Mutational analysis of a nanobody designed against MoaD

The target was the bacterial molybdenum cofactor biosynthesis protein MoaD: MSVIVRIPTALRKITADQDRVPADGASLSQCIASLETSYPGLKERLCDEAGEIRRFVNVYVNGEDVRFLQGLATPLNDGDEVSIVPAVAGGRTAWP

The starting nanobody, numbered sequentially along its chain, was: QVQLVETGGGLVQTGGSLRLSCKASGRTSNILLLGWFRQAPGKERDFVAKIDVADGSLTYADSVKGRFTISRDNASNMVYLLMNNLKPEDTAVYYCAAYVKEENKYGWMIEEDYWGQGTQVTVSS

Predicted structure:
């Protein structure tokens, strides 16, 4: 499966300033492995040592948060868009 | 990695005054907001006052305007809440709070709220 991955500003130094990069995989986990092959160091920033998506990272497949799908096992189709964005912590919502 | 420790709570009569103190320690250079919240029994935590660290601007909840004063001493990393003309409805646990925005070791910007342990303020009639 060939997909387009949208890269957040924080990670673009790794992708040579590209905000969109191609990747391959039948699942999100395979897609991340494809990204790591092309851009070493990227997987460490996306996943923890247990292989799970870091809690301060959100991943969307076609606009849907994968935590409400199958997580890393989420299937991908040709032309899917995978978006990697920072997760908002419980920050300023209590501060007027 | 910010630690907040409140002191100064206690029992006071209606119309009285009390000053709360909060010592901020740890990695304080990334603090953007410092302030006070309070929680009465059975109620949600409620905003009281804040200081914007960058420009020094102050914000108060309507219920405390004109009675409470927030201040900060940058040299000592102390934040104060001077509470005048206290009322029974001011009875609550008061929490010092800090809002921090910093980059973690993986290059991600993280926003966090830090809270002290709370100090009890009781206003008797």
């Amino acid at each position: 499966m060939s997909v387009i991955v949208r890269i957040p500003t924080a990670l673009r130094k790794i992708t040579a300033d590209q905000d969109r990069v191609p990747a391959d995989g039948a699942s999100l986990s395979q897609c991340i492995a494809s990204l790591e092959t092309s851009y070493p160091g990227l997987k460490e920033r996306l996943c923890d040592e247990a292989g799970e998506i870091r809690r301060f990272v959100n991943v969307y497949v076609n606009g849907e948060d994968v935590r409400f799908l199958q997580g890393l096992a989420t299937p991908l189709n040709d032309g899917d868009e995978v978006s990697i964005v920072p997760a908002v912590a419980g920050g300023r919502t209590a501060w007027p | 990695q910010v630690q907040l420790v409140e002191t100064g709570g206690g029992l006071v009569q209606t119309g009285g005054s009390l000053r709360l103190s909060c010592k901020a320690s740890g990695r304080t250079s990334n603090i953007l907001l410092l302030g006070w919240f309070r929680q009465a029994p059975g109620k949600e935590r409620d905003f009281v006052a804040k200081i914007d660290v960058a420009d020094g601007s102050l914000t108060y909840a309507d219920s405390v305007k004109g009675r409470f004063t927030i201040s900060r001493d940058n040299a000592s990393n102390m934040v104060y809440l001077l509470m005048n003309n206290l009322k029974p409805e001011d009875t609550a646990v008061y929490y010092c709070a800090a809002y921090v925005k910093e980059e973690n070791k993986y290059g991600w910007m993280i926003e966090e709220d830090y809270w002290g342990q709370g100090t009890q303020v009781t206003v008797s009639s």

All structures and binding outcomes described here were predicted by computation rather than measured.

With Y106H+D113R in place, the binder was predicted to underperform the incumbent, at that point the starting design. Both mutations lay in CDR3. Tyr106 had packed against the target's Glu44, Arg45, Arg54 and Phe56 and hydrogen-bonded to Arg54, while Asp113 had hydrogen-bonded to the target's Trp95. The variant had no reliable pose, so its contacts were unknown, but histidine offers less packing surface than tyrosine, and arginine cannot replace a carboxylate as a hydrogen-bond acceptor.

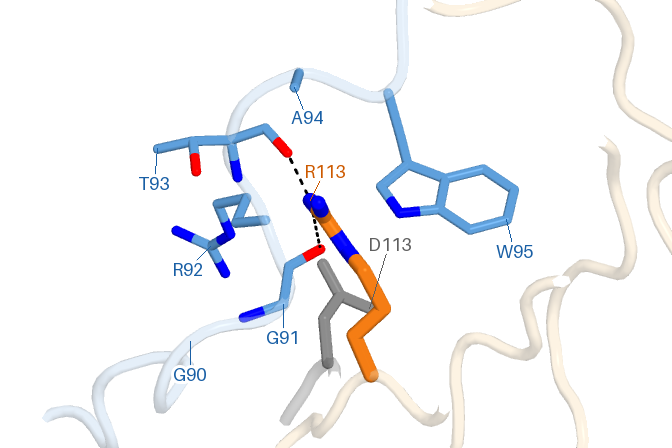
D113R beside target residues Gly90 to Trp95, with the old side chain in gray, the new one in orange and the target in blue. These views use one predicted model apiece and draw its polar contacts as dashes; the text counts only contacts that most of the models share.

The N104K+D113R variant was impaired in predicted binding and could not be placed with confidence. Asn104, in CDR3, had only grazed the target's Phe56, so the change at Asp113, shared with the previous design, was the more obvious suspect. Both mutations, however, added positive charge facing an arginine-rich site.

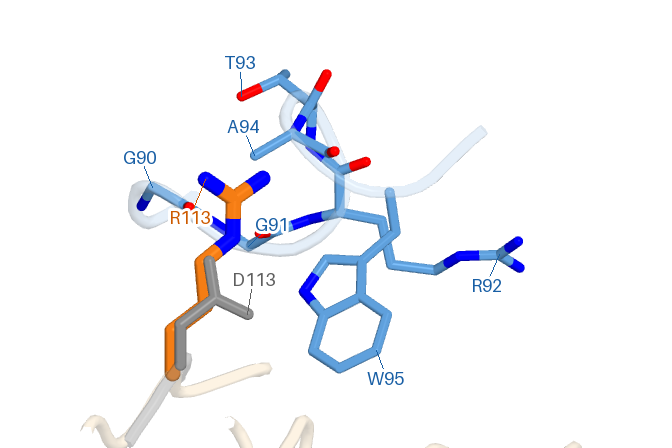
D113R, overlaid on the incumbent's pose, near target Arg92 and Trp95.

The L33Q+Y99A variant was expected to bind about as strongly as the incumbent and was not carried forward. Gln33 in CDR1 and Ala99 in CDR3 both still touched the target's Trp95, although the packing of Tyr99 against target Arg92 disappeared. The binder's Asp113 gained a salt bridge to Arg92 and packed against Trp95, while its Ile110 left target Phe56. These gains and losses may have cancelled, and neither original side chain appeared indispensable.

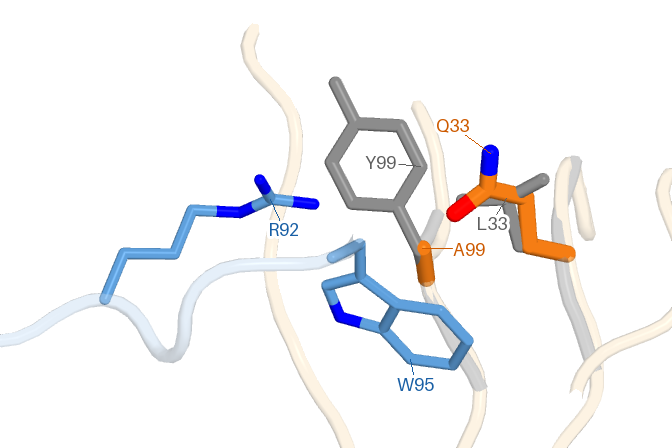
Y99A and L33Q near target Arg92 and Trp95, with the incumbent overlaid on the new pose.

When A97Y+N104H was evaluated, the result was a looser predicted binder than the incumbent, with no dependable pose. Ala97, at the base of CDR3, had lain directly against the target's Trp95. A tyrosine there may have filled the space needed by the indole ring, although a contribution from His104 could not be excluded.

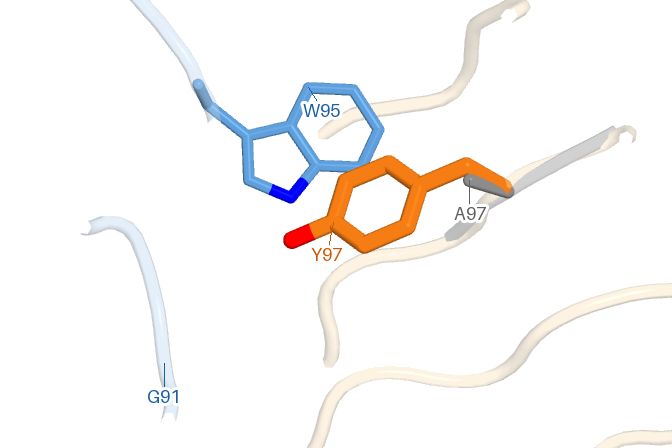
A97Y, overlaid on the incumbent's pose, near target Gly91 and Trp95.

The next design carried K50D+Y99Q+Y106E+W108Y, and its predicted affinity worsened. Lys50, in CDR2, had packed against target Trp95 and hydrogen-bonded to the backbone of Pro96. Trp108, in CDR3, had rested on a hydrophobic patch formed by the target's Pro8, Leu11, Phe56, Val57, Ile84, Val85 and Pro86, and hydrogen-bonded to the backbone of Arg45. With the rings at binder positions 99 and 106 also removed, both regions of the interface were disturbed at once, and no trustworthy pose emerged.

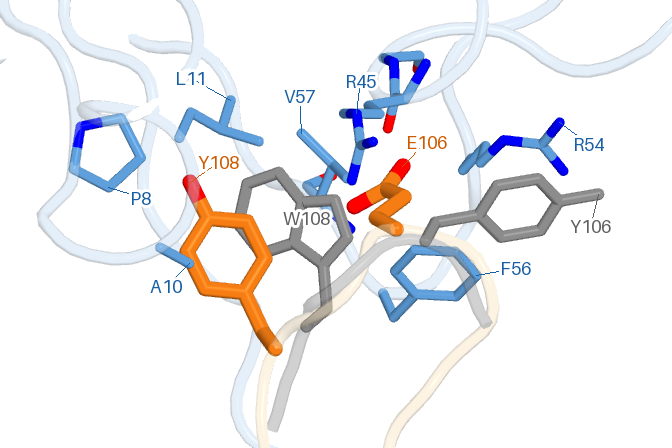
W108Y and Y106E, overlaid on the incumbent's pose, near target Leu11, Arg45, Arg54 and Phe56.

The predicted affinity of the N104D+M109D variant came out far ahead, and this design became the incumbent. Met109, in CDR3, had made no consistent contact. Asp109 packed against the target's Ala10 and Lys13, formed a salt bridge with Lys13 and made a main-chain hydrogen bond with Ala10. Elsewhere in the loop, Glu103 gained salt bridges to target Lys13 and Arg45, and the backbone of Gly107 bonded to Arg45. Trp108 lost touch with target Ile84 and Val85, as did Ile110 with Phe56. A more acidic loop plausibly suited this basic surface. Asp104 made no lasting contact but may have helped through charge or loop shape, so the gain belonged to the pair.

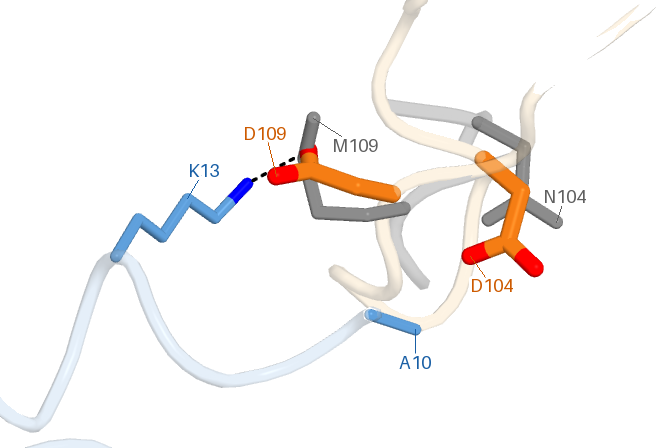
M109D and N104D with target Ala10 and Lys13, with the preceding design overlaid on the new pose.

With A98L+Y106F+W108F+D109M in place, the binder was predicted to fall far short of the new incumbent and lacked a credible pose. In the incumbent, Tyr106 lay against target Arg54 and Phe56, and Trp108 against Pro8, Ala10, Leu11, Arg45, Phe56, Val57 and Pro86. Phenylalanine kept both positions aromatic but lacked the indole's breadth and hydrogen-bond donor. Restoring Met109 also removed the charge that had paired with target Lys13, while Leu98 enlarged a residue only marginally in contact with Trp95.

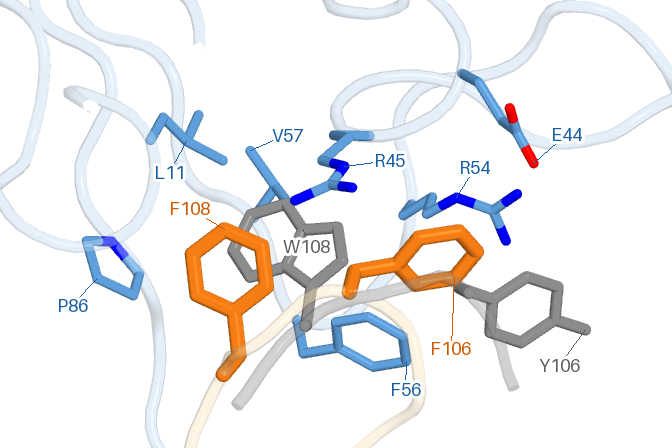
W108F and Y106F near target Leu11, Arg45, Arg54, Phe56 and Pro86.

For L34S+Y106R+D109N+E111D, modelled binding was severely impaired, and no pose was reliable. Arg106 would have brought a positive charge towards the target's Arg54, and Asn109 kept the shape of aspartate without the charge needed for a salt bridge. Leu34 in CDR1 and Glu111 in CDR3 had been peripheral to the interface, though exchanging leucine for serine could have loosened the nanobody's own core.

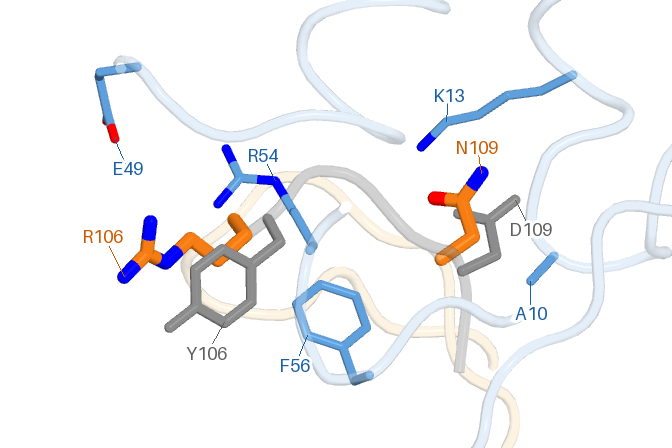
Y106R and D109N, overlaid on the incumbent's pose, near target Ala10, Lys13, Arg54 and Phe56.

The G35V+A98W+W108Y+D109V variant was expected to bind far less strongly, and its position on the target was unresolved. Gly35, in CDR1, and Ala98 had only brushed the target's Trp95, and larger residues might have crowded that region or the nanobody fold. Tyr108 offered a smaller ring to the hydrophobic patch, and Val109 could not pair with target Lys13.

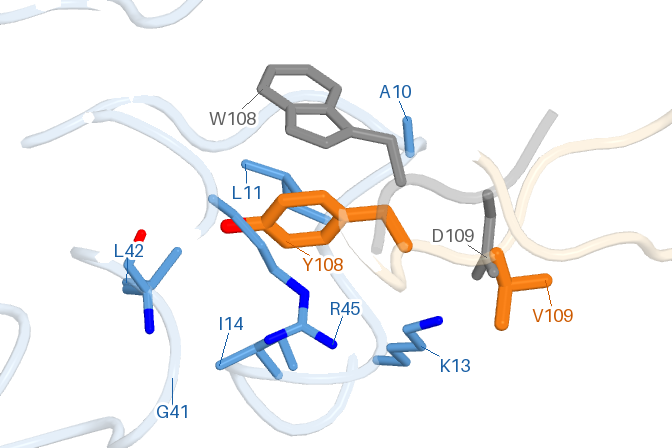
W108Y and D109V, overlaid on the incumbent's pose, near target Ala10, Leu11, Lys13 and Arg45.

Evaluation of E103Q+Y106E+W108Q+D113H gave a much looser predicted binder, without a convincing pose. Gln103 removed the charge that had engaged target Lys13 and Arg45, and His113 replaced an aspartate bonded to target Trp95 and the backbone of Thr93. Both CDR3 rings beside the target's Phe56 gave way to polar chains. Any of these losses could have contributed.

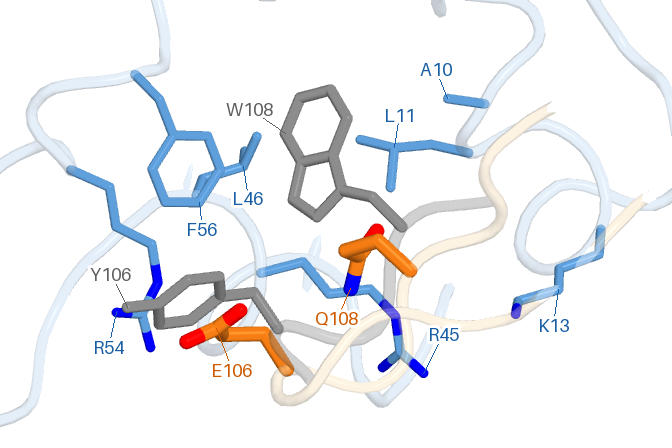
W108Q and Y106E, overlaid on the incumbent's pose, near target Leu11, Arg45, Arg54 and Phe56.

Next came L33I+E103R+W108F+D109P, for which predicted affinity worsened sharply and no firm pose was found. Ile33 was a conservative change beside target Trp95, whereas Arg103 reversed a charge facing target Lys13 and Arg45. Proline has neither a carboxylate nor a backbone NH, so Pro109 may have compromised the interactions with both Lys13 and Ala10. The tryptophan at binder position 108 was again lost.

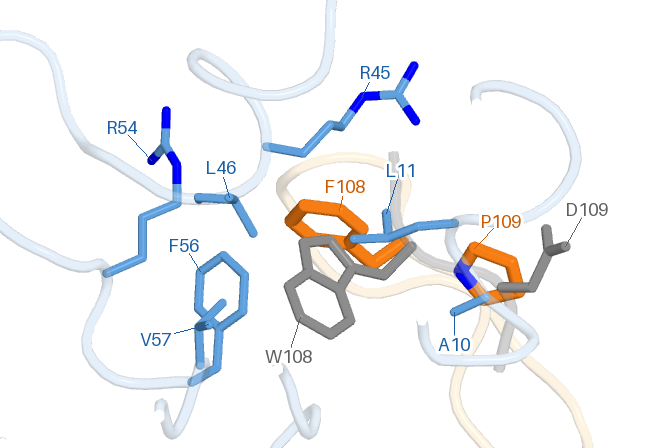
W108F and D109P near target Ala10, Leu11, Arg45, Phe56 and Val57.

The computed affinity of the L34M+Y99H+W108F+D109E variant came out far behind the incumbent's, with no secure pose. This design was informative because its changes were mild: position 34 stayed hydrophobic, position 99 had already tolerated alanine, and Glu109 retained the negative charge. Suspicion therefore fell on the smaller ring of Phe108, although the longer reach of glutamate might also have fitted poorly beside target Ala10 and Lys13.

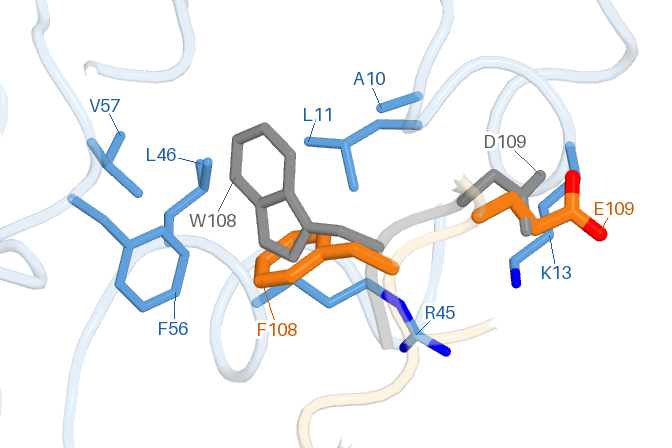
W108F and D109E, overlaid on the incumbent's pose, near target Ala10, Leu11, Lys13 and Phe56.

With G107E+W108V in place, the binder was predicted to perform much worse and could not be confidently positioned. Both original residues had hydrogen-bonded to the target's Arg45. Valine is hydrophobic but probably too short to cover the patch occupied by Trp108, and a side chain at position 107 may have hindered a backbone conformation that glycine allowed.

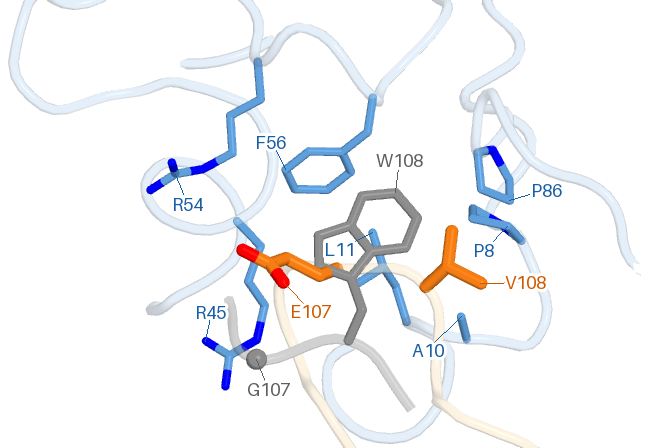
W108V and G107E, overlaid on the incumbent's pose, near target Pro8, Leu11, Arg45, Phe56 and Pro86.

The G107K+D113Y variant was greatly impaired in predicted binding, and its pose was uncertain even though Trp108 remained. Designs with either charge at binder position 107 had now fared badly, consistent with a need for glycine's small size or flexibility. Tyr113, however, also replaced the compact acceptor that had bonded to target Thr93 and Trp95.

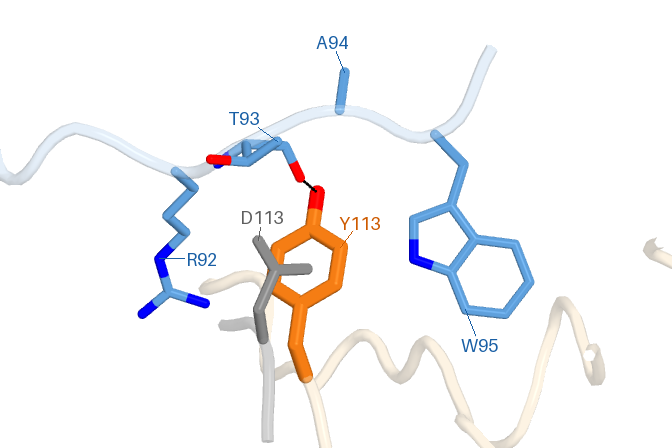
D113Y near target Arg92, Thr93, Ala94 and Trp95.

The K50M+Y106E variant was expected to bind much more weakly and yielded no dependable pose. Methionine resembles the aliphatic part of lysine but cannot donate the hydrogen bond to the target's terminal Pro96. Glu106 might in principle have paired with target Arg54, but it gave up the ring that had packed against that residue and Phe56.

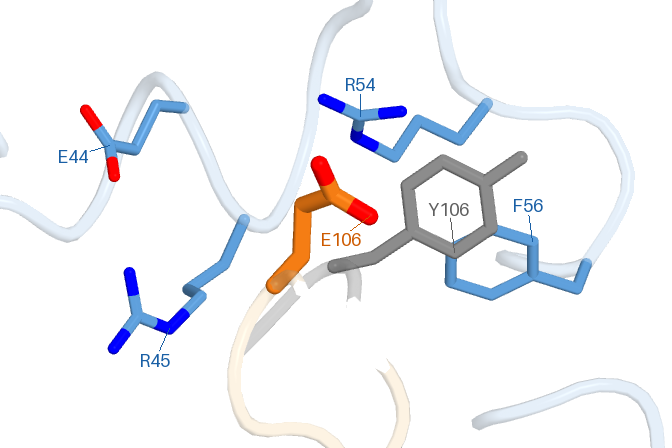
Y106E near target Glu44, Arg45, Arg54 and Phe56.

When K50D+Y106W was evaluated, it was modelled as a far looser binder than the incumbent, with no clear placement. Asp50 put a short acidic side chain where lysine had reached target Trp95 and Pro96. Trp106 preserved aromatic character, but whether its bulk was tolerated could not be separated from the charge reversal.

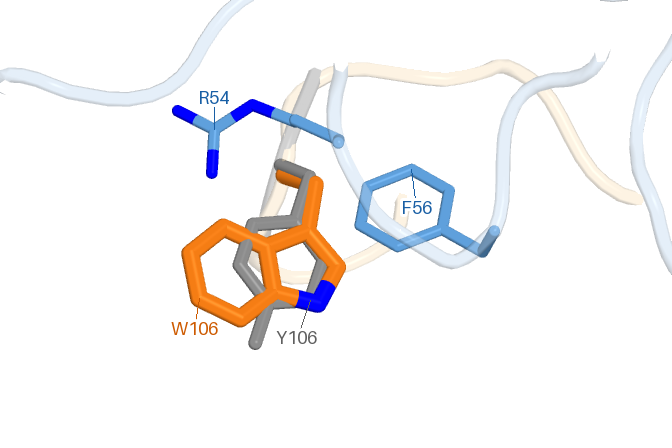
Y106W near target Arg54 and Phe56.

Another design combined L32K+L33F+Y99R+K101N. Its predicted affinity improved, and it replaced the incumbent. Phe33 kept the packing against target Trp95, now with an aromatic ring. Arg99 also lay against Trp95 and added a hydrogen bond to the backbone of target Thr93, despite approaching the like charge of Arg92. The binder's Asp113 lost its own bond to Thr93 but gained packing against Trp95, and Glu103 lost its salt bridge to target Lys13. Positions 32 in CDR1 and 101 in CDR3 made no persistent contact before or after. A snugger enclosure of Trp95 was a plausible explanation, but no individual mutation could be credited.

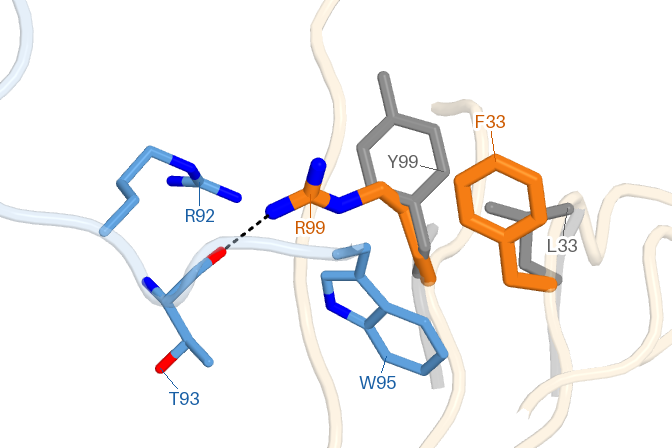
Y99R and L33F near target Arg92, Thr93 and Trp95.

This design, carrying L32K+L33F+Y99R+K101N+N104D+M109D, was the best overall. It was predicted to bind far better than the starting nanobody, although its interface was modelled with only moderate confidence.

Its sequence was: QVQLVETGGGLVQTGGSLRLSCKASGRTSNIKFLGWFRQAPGKERDFVAKIDVADGSLTYADSVKGRFTISRDNASNMVYLLMNNLKPEDTAVYYCAARVNEEDKYGWDIEEDYWGQGTQVTVSS

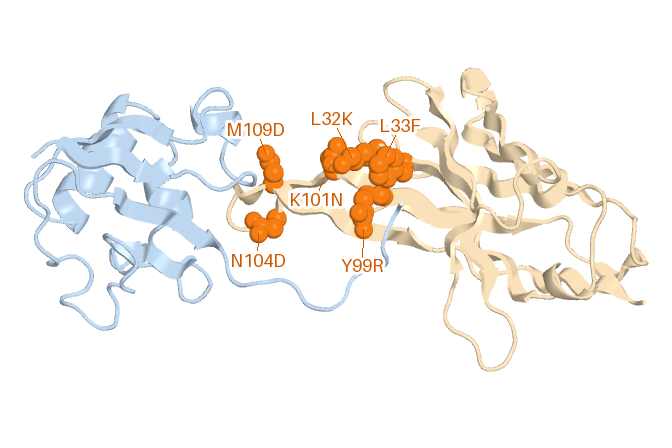
The final complex, with the target in pale blue, the binder in pale orange and side chains that differ from the start as orange spheres.

Taken together, the predictions favored a binder that held two parts of MoaD. At the hydrophobic patch around target Leu11, Phe56, Val57 and Pro86, they favored the broad ring of Trp108, preceded by a flexible Gly107 and an aromatic Tyr106 against target Arg54 and Phe56. The basic rim suited acidic residues, with Glu103 paired to target Arg45 and Asp109 against Ala10, although neither retained its salt bridge to Lys13 in the final model. At the target's C-terminal tail, Trp95 was enclosed by the binder's Phe33, framework Phe37, Lys50, a small Ala97, Arg99 and the hydrogen-bond acceptor Asp113. Lys50 and framework Phe47 also held target Pro96. Binder positions 33 and 99 accepted varied side chains and appeared the most open to exploration.

The predictions disfavored designs that shrank Trp108, replaced Tyr106, Gly107, Lys50 or Asp113, added bulk at positions 35, 97 or 98, or removed negative charge from positions 103 and 109. Because every design changed several residues, these preferences remained inferences from combinations of mutations.